# Editing a minibinder against a DUF4065 domain-containing protein

The target, a DUF4065 domain-containing protein from Bacteroidota (possibly one domain of it): MKAKNIAEIIVTYFDSKGDLITNKKLQKLLYYIEGWSLVHLSSIIDEDFEAWIHGPVIPSIYTDYKEYGYSPIVNKYKKGQSSGAKWKELIKKFKLAEEQIELIVEVLNKYGVVSSLQLELLSHSEEPWLKTRGNLGPVDKCDSIIDKKLIKKYFSSLLDDEKE

The starting minibinder, 91 residues long: DLIDEIEEAANSGSSSRYSRKARRNIGKLRLIDPETYLETRFGNAFKDNPRYKKLLDIYQKSWEAYLNGESEDDEEEEEEAYELARELRRQ

Co-folded model of the target and the binder:
């Protein structure tokens, strides 16, 4: 599925809660959705993440929302369309399976309440971003692709830590 | 109404196979103290820099809010934090 489709679902979810979302927070939520999907289902996002200074980013999505800068993203609606109606329309349009919807909602419910700054700290502490940056300093520019096999391996390891 | 129904399904999903793992992953934030994080990111050379001190203060407030269950995004603080980090990178 294209990342822009999942991004539209995320923005619509936040609107439905009366919450604001920025480009940088959107990138983090896309990352955690893909990470858990790789382990529990299969890849849900076609595009790759790059190990940018502030965390994992899909460049095409960054560009799509760049006009907002640091300001909240403004969603688009049909005349008189509620965010709930848009949510239903998107789920049907993109033909999301029940398991994919459940995973997306759970990730958004758990990670979406964490601030963008805290999600940055979290992603920076995790192997996929750290290994992809390698010997680069923490403030060096980087556009290296985070290997999805590495993402899957890392998120899989989180399951193994739950013995008993 | 429908959005509330979807949220109730997700929130009542204490038996959800995803919920416990995500919560444990996020819980690592309790161990990532902002001063240690910024030292890792910028090193010790900036400890006396006023921009670094302000950036640390923003991250500490964000971390304390998380610990208290009050984790809210503040677009003005987010912008300020990223601009401060950007300025520090230029040095």
């Amino acid at each position: 599925m294209k990342a822009k489709n999942i991004a539209e679902i995320i923005v619509t979810y936040f609107d439905s809660k009366g919450d604001l979302i920025t480009n940088k927070k959107l990138q983090k939520l896309l990352y955690y959705i893909e990470g858990w999907s790789l382990v529990h289902l299969s890849s849900i996002i076609d595009e790759d993440f790059e190990a940018w200074i502030h965390g994992p980013v899909i460049p095409s999505i960054y560009t799509d929302y760049k006009e907002y800068g640091y300001s909240p993203i403004v969603n688009k609606y049909k005349k008189g369309q509620s965010s709930g109606a848009k949510w239903k329309e998107l789920i049907k349009k993109f033909k999301l399976a029940e398991e994919q919807i459940e995973l997306i909602v759970e990730v958004l419910n758990k990670y979406g309440v964490v601030s963008s700054l805290q999600l940055e700290l979290l992603s920076h502490s995790e192997e996929p971003w750290l290994k992809t940056r390698g010997n680069l300093g923490p403030v060096d520019k980087c556009d290296s692709i985070i290997d999805k096999k590495l993402i899957k391996k890392y998120f899989s390891s989180l399951l193994d830590d739950e013995k008993e | 109404d429908l959005i509330d129904e979807i949220e109730e399904a997700a929130n009542s999903g204490s038996s959800s196979r995803y919920s416990r793992k995500a919560r444990r992953n996020i819980g690592k934030l309790r161990l990532i103290d902002p001063e240690t994080y910024l030292e890792t990111r910028f090193g010790n050379a900036f400890k006396d820099n006023p921009r670094y001190k302000k950036l640390l203060d923003i991250y500490q407030k964000s971390w304390e809010a998380y610990l208290n269950g009050e984790s809210e995004d503040d677009e003005e603080e987010e912008e300020e934090a990223y601009e401060l980090a950007r300025e520090l990178r230029r040095q």

The site was broad and mostly helical. Binder helix 1 ran across target W87, V105, W36 and Y111, while helices 2 to 4 gathered around target S115 to H124 and reached H54 and Y70. All structures here were computed, and each change in binding is a prediction, with no measurement behind it. Every mutant was made from, and compared with, the best design so far, called the working design.

## 1. Position 25

The edit was N to H at position 25, in helix 1. The asparagine had hydrogen-bonded to target Y111 and E126 and rested against L158. The modelled interface improved, and the mutant became the working design. Histidine kept both bonds and the L158 contact while adding packing against target Y32, W36, Y111 and L122. Its polar ring probably filled this aromatic pocket more completely.

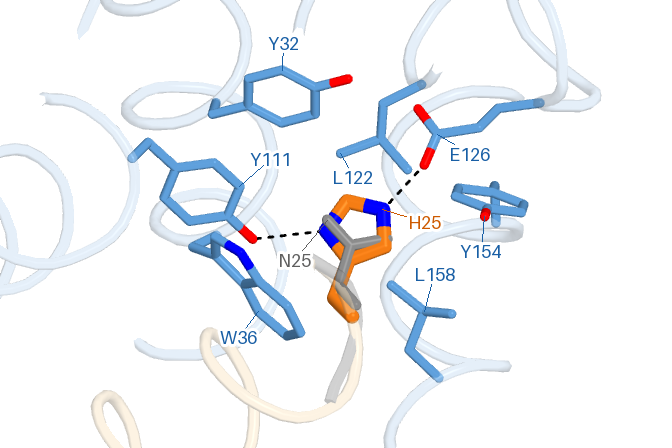
N to H at position 25, with the old side chain gray, the new one orange and target residues, including W36, Y111 and E126, blue. Only one of the repeated predictions is pictured each time, with dashes for its possible hydrogen bonds; only those that persist from model to model count as bonds in the text.

## 2. Position 32

I to V at position 32 shortened a loop residue that lay against target L121 and L122. Predicted binding was reduced, and isoleucine stayed. Valine reached only L121, so the missing carbon may have left this hydrophobic patch less well covered.

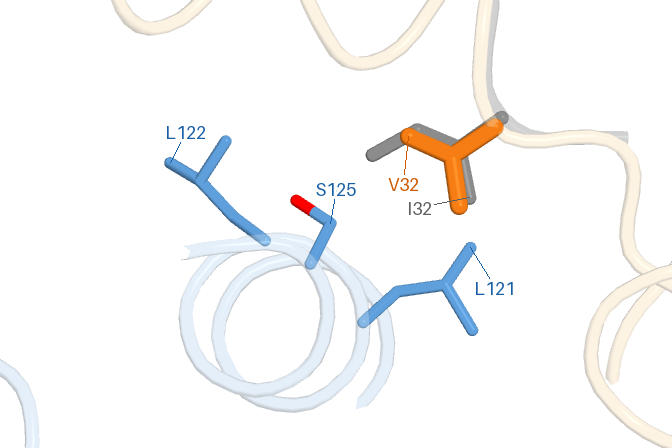
I to V at position 32, with target L121, L122 and S125.

## 3. Positions 73 and 81

This mutant combined D to E at position 73, in a loop, with A to V at position 81, in helix 4. The aspartate had formed a salt bridge with target K25, touched S115 and hydrogen-bonded to the S116 backbone; the alanine had touched target L117. Predicted binding was essentially unchanged, and neither edit was kept. Both replacements retained the same partners, suggesting that extra bulk added little.

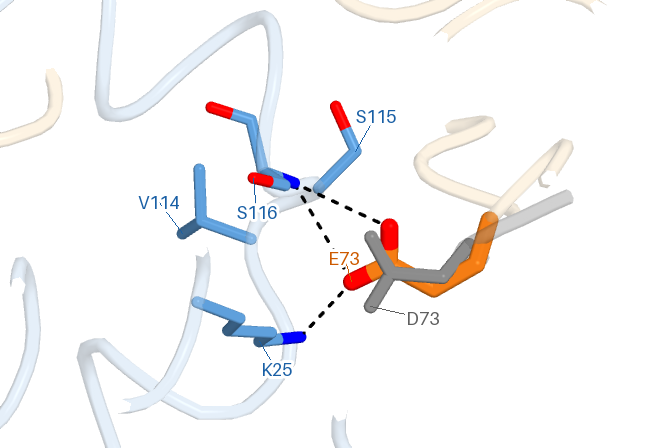
D to E at position 73, with target K25, S115 and S116.

## 4. Position 7

E to P at position 7 replaced a helix 1 glutamate paired with target K17. The modelled interface held about level, and the edit was dropped. Proline lost the salt bridge but met target W87, while binder L2 and I6 changed contacts. These gains and losses may have cancelled.

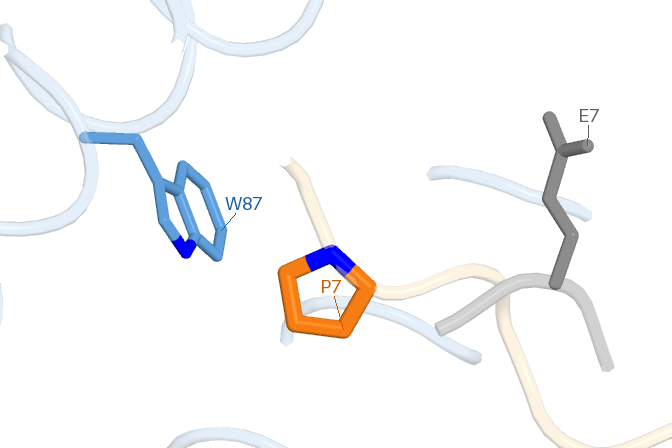
E to P at position 7, with target W87 and the old binder laid onto the new pose.

## 5. Position 82

The edit was Y to H at position 82, in helix 4. Tyrosine had contacted target K24, H54, Y70 and L117 and hydrogen-bonded to E120. A predicted gain followed, and H82 joined the working design. Histidine gave up Y70 and L117 but hydrogen-bonded to K24, H54 and E120. A compact ring able to donate and accept hydrogen bonds probably suited these polar neighbours better.

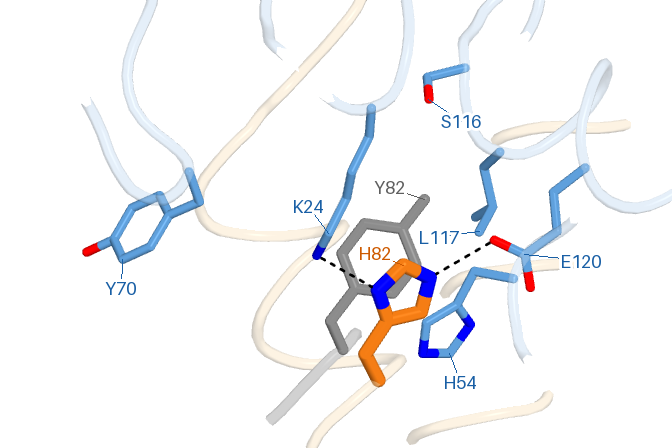
Y to H at position 82, with target K24, H54, Y70 and E120.

## 6. Position 16

S to P at position 16 altered a helix 1 serine that only grazed target E102. Predicted binding stayed about the same, and serine remained. Proline made no lasting target contact, so there was apparently little at stake here.

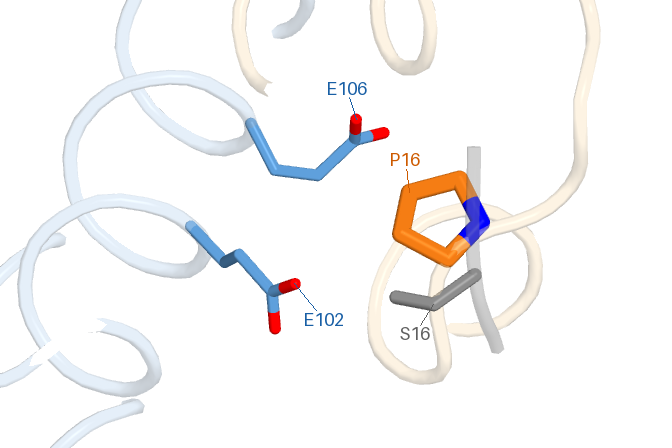
S to P at position 16, with target E102 and E106.

## 7. Position 1

D to E at position 1 lengthened the binder's terminal residue, which had scarcely reached target K88. There was no clear predicted gain or loss, and the edit was set aside. Glutamate found no steady partner, as might be expected at the edge of an interface.

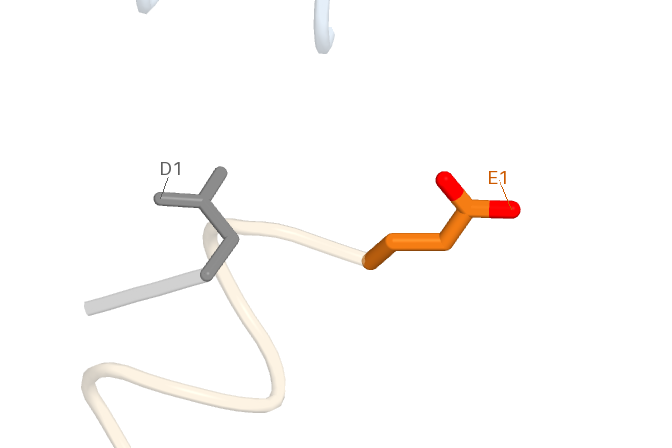
D to E at position 1, with the old binder laid onto the new pose and no target residue near enough to draw.

## 8. Positions 21 and 75

K to H at position 21, in helix 1, came with E to P at position 75, in helix 4. The lysine had lain against target W36 and L159 and formed a salt bridge with E162; the glutamate had touched target Y70 and P72. By the model, the mutant was more likely to bind, and both edits were carried forward.

Histidine retained W36 and L159 without the salt bridge, and proline settled against target T22. Proline often suits the start of a helix and may have steadied this one, but neither edit can be credited alone.

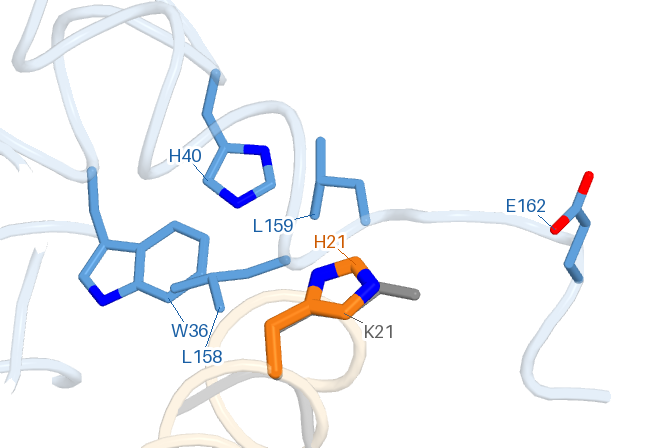
K to H at position 21, with target W36, L159 and E162.

## 9. Position 78

The edit was E to D at position 78, in helix 4. Glutamate had packed against target K24 and L117 and hydrogen-bonded to S116, close to the like-charged E120. The modelled interface deteriorated sharply, and glutamate was retained.

Aspartate hydrogen-bonded to target T22 and S116 but lost the packing. Binder P75 also left target T22, and binder H82 lost its bond to target E120. Since the charge was the same, the shorter reach probably unsettled this cluster.

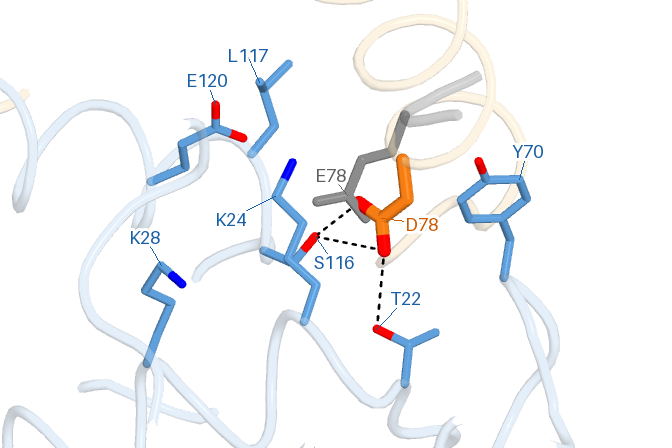
E to D at position 78, with target T22, K24, S116 and L117.

## 10. Positions 28 and 75

K to E at position 28, in helix 1, was paired with P to A at position 75. The lysine had brushed target L122, Y154 and L158, and the proline had rested on target T22. The predicted loss was large, and both edits were discarded. Glutamate sat near the like-charged target E162, while alanine touched target Y70 instead of T22. Repulsion, loss of proline's rigidity, or both could have been responsible.

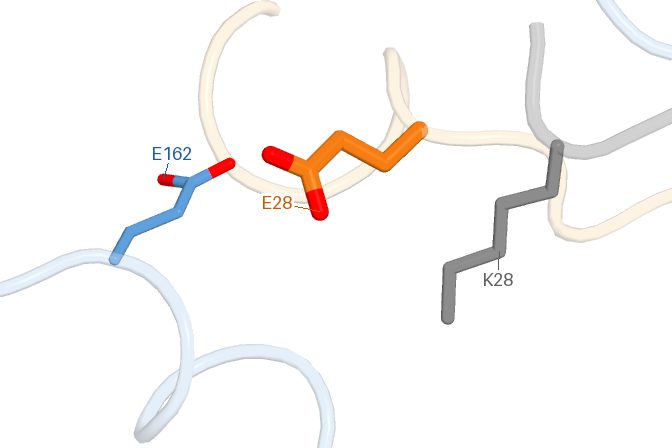
K to E at position 28, with target E162 and the old binder laid onto the new pose.

## 11. Positions 2 and 21

Helix 1 received L to Y at position 2 and H to K at position 21. Leucine had contacted target G84 and W87, and histidine target W36 and L159. Predicted binding hardly moved, so the working design stood. Tyrosine met target W87 and K88, and lysine kept the packing while restoring the salt bridge to target E162. This hinted that H21 was dispensable, although the tyrosine could have masked a loss.

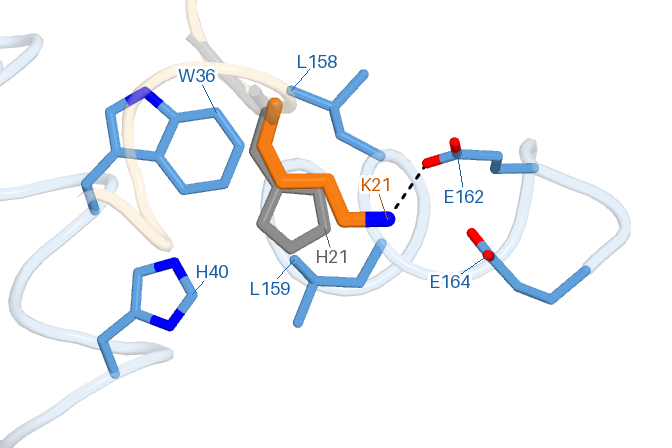
H to K at position 21, with target W36, L159 and E162.

## 12. Position 22

A to L at position 22 enlarged a helix 1 residue sitting against target K110 and Y111. By the model, the mutant was about as likely to bind, and it was not adopted. Leucine additionally reached target W36, E106 and V107, while contacts near the binder's N-terminus rearranged. That rearrangement may have offset the extra packing.

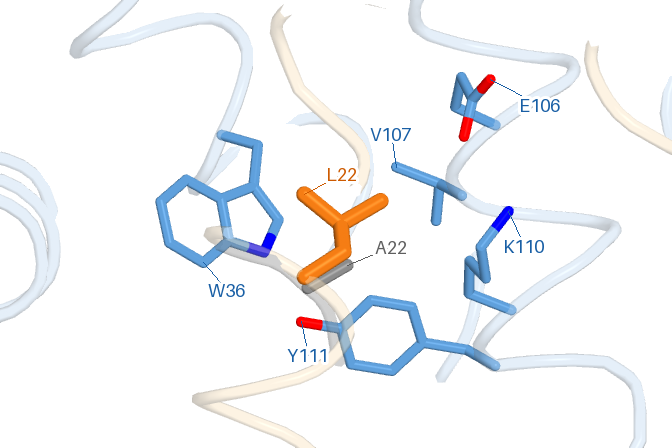
A to L at position 22, with target W36, V107, K110 and Y111.

## 13. Position 28

K to R at position 28 replaced the lysine that lightly touched target L122, Y154 and L158. The modelled interface was neither clearly better nor worse, and lysine stayed. Arginine hydrogen-bonded to Y154, but a bond in a position probably open to water may have been worth little.

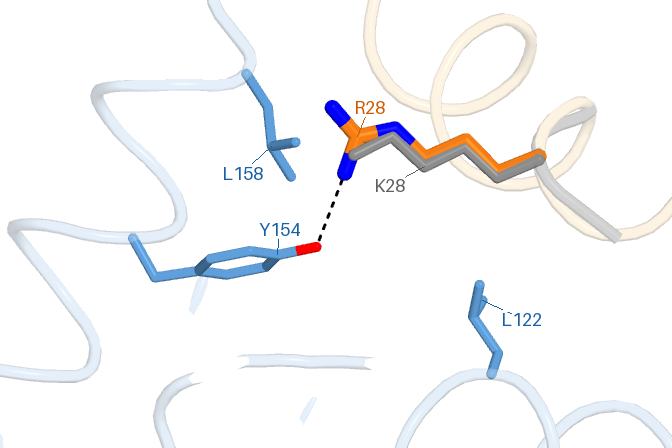
K to R at position 28, with target L122, Y154 and L158.

## 14. Position 6

The edit was I to E at position 6, where helix 1 had leaned on target V105. Predicted binding was reduced, and the edit was rejected. Glutamate held no steady contact, the binder shifted, and binder L2 lost target W87. A charged group probably could not replace isoleucine as a hydrophobic anchor.

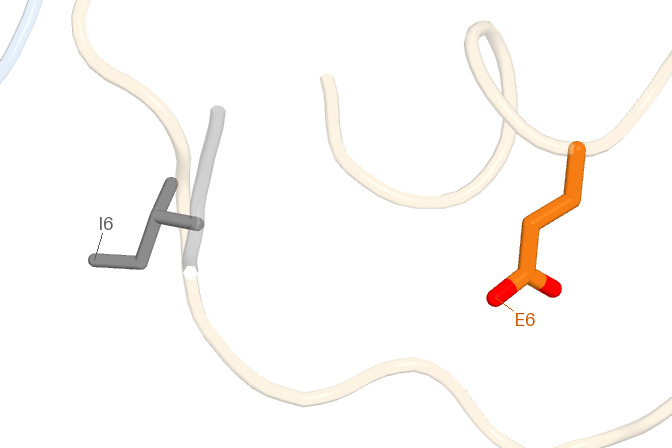
I to E at position 6, with the old binder laid onto the new pose and no target residue near enough to draw.

## 15. Positions 22 and 79

A to L at position 22 returned, alongside E to R at position 79, in helix 4. Alanine had touched target K110 and Y111, and glutamate target Y70. Predicted binding was roughly unchanged, and neither edit was kept. Leucine again added target W36, E106 and V107, while arginine stayed on Y70, suggesting that this contact depended little on charge.

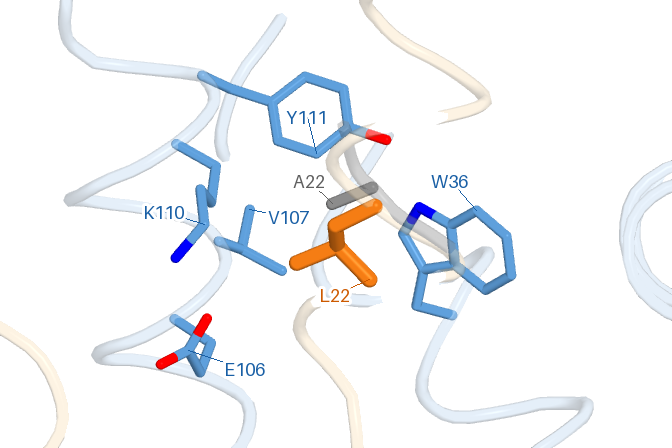
A to L at position 22, with target W36, E106, V107, K110 and Y111.

## 16. Position 26

I to V at position 26 trimmed a helix 1 residue in contact with target K110, Y111 and V114. The modelled interface fared about the same, and isoleucine remained. Valine kept only Y111. The contacts did not explain why this trimming was tolerated when that at position 32 was not.

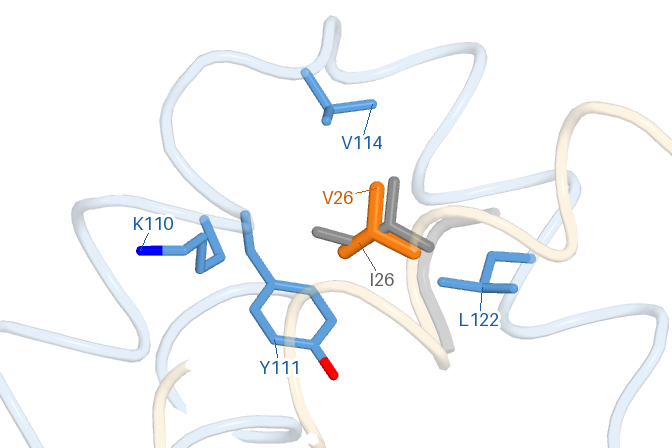
I to V at position 26, with target K110, Y111 and V114.

## 17. Position 73

D to K at position 73 changed the loop aspartate that engaged target K25, S115 and the S116 backbone. Predicted binding was greatly reduced, and aspartate stayed. Lysine lost all these contacts and paired with target D19 instead. Since glutamate had been tolerated in mutant 3, the position probably needed a negative group that could both pair with K25 and accept the backbone hydrogen bond.

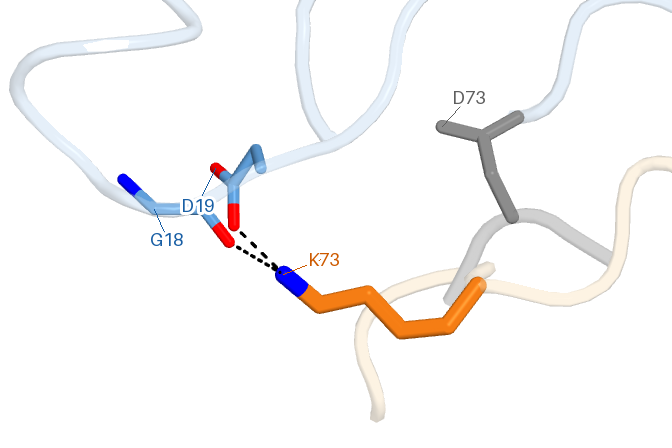
D to K at position 73, with target G18 and D19 and the old binder laid onto the new pose.

## The resulting design

The best design overall was mutant 8: DLIDEIEEAANSGSSSRYSRHARRHIGKLRLIDPETYLETRFGNAFKDNPRYKKLLDIYQKSWEAYLNGESEDDPEEEEEAHELARELRRQ

It carried K to H at position 21, N to H at position 25, E to P at position 75 and Y to H at position 82. Its predicted binding was greatly improved over the start, and its interface was modelled with confidence.

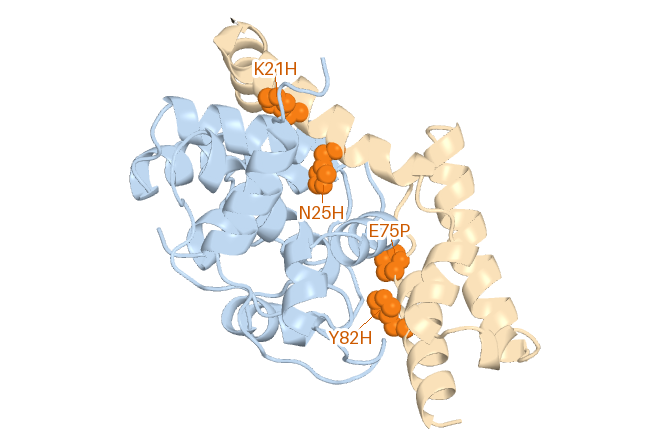
The whole final complex, with the target pale blue, the binder pale orange and side chains that differ from the start as orange spheres.

## What the predictions favored

The predictions most clearly favored histidine at binder positions 25 and 82, combining packing with hydrogen bonds near target Y111 and E126 and near target H54 and E120, respectively. Binder H21 and P75 were favored as a pair. Around target K24, K25 and S116, the preference was for an acid at binder position 73 and the full length of glutamate at 78. Isoleucines at binder positions 6 and 32 suited the hydrophobic surfaces at target V105 and L121.

The predictions argued against lysine at binder position 73, aspartate at 78, glutamate at 6, valine at 32, and glutamate at 28 together with alanine at 75. Extra bulk at 22 and edits at the peripheral positions 1 and 16 brought no clear predicted benefit.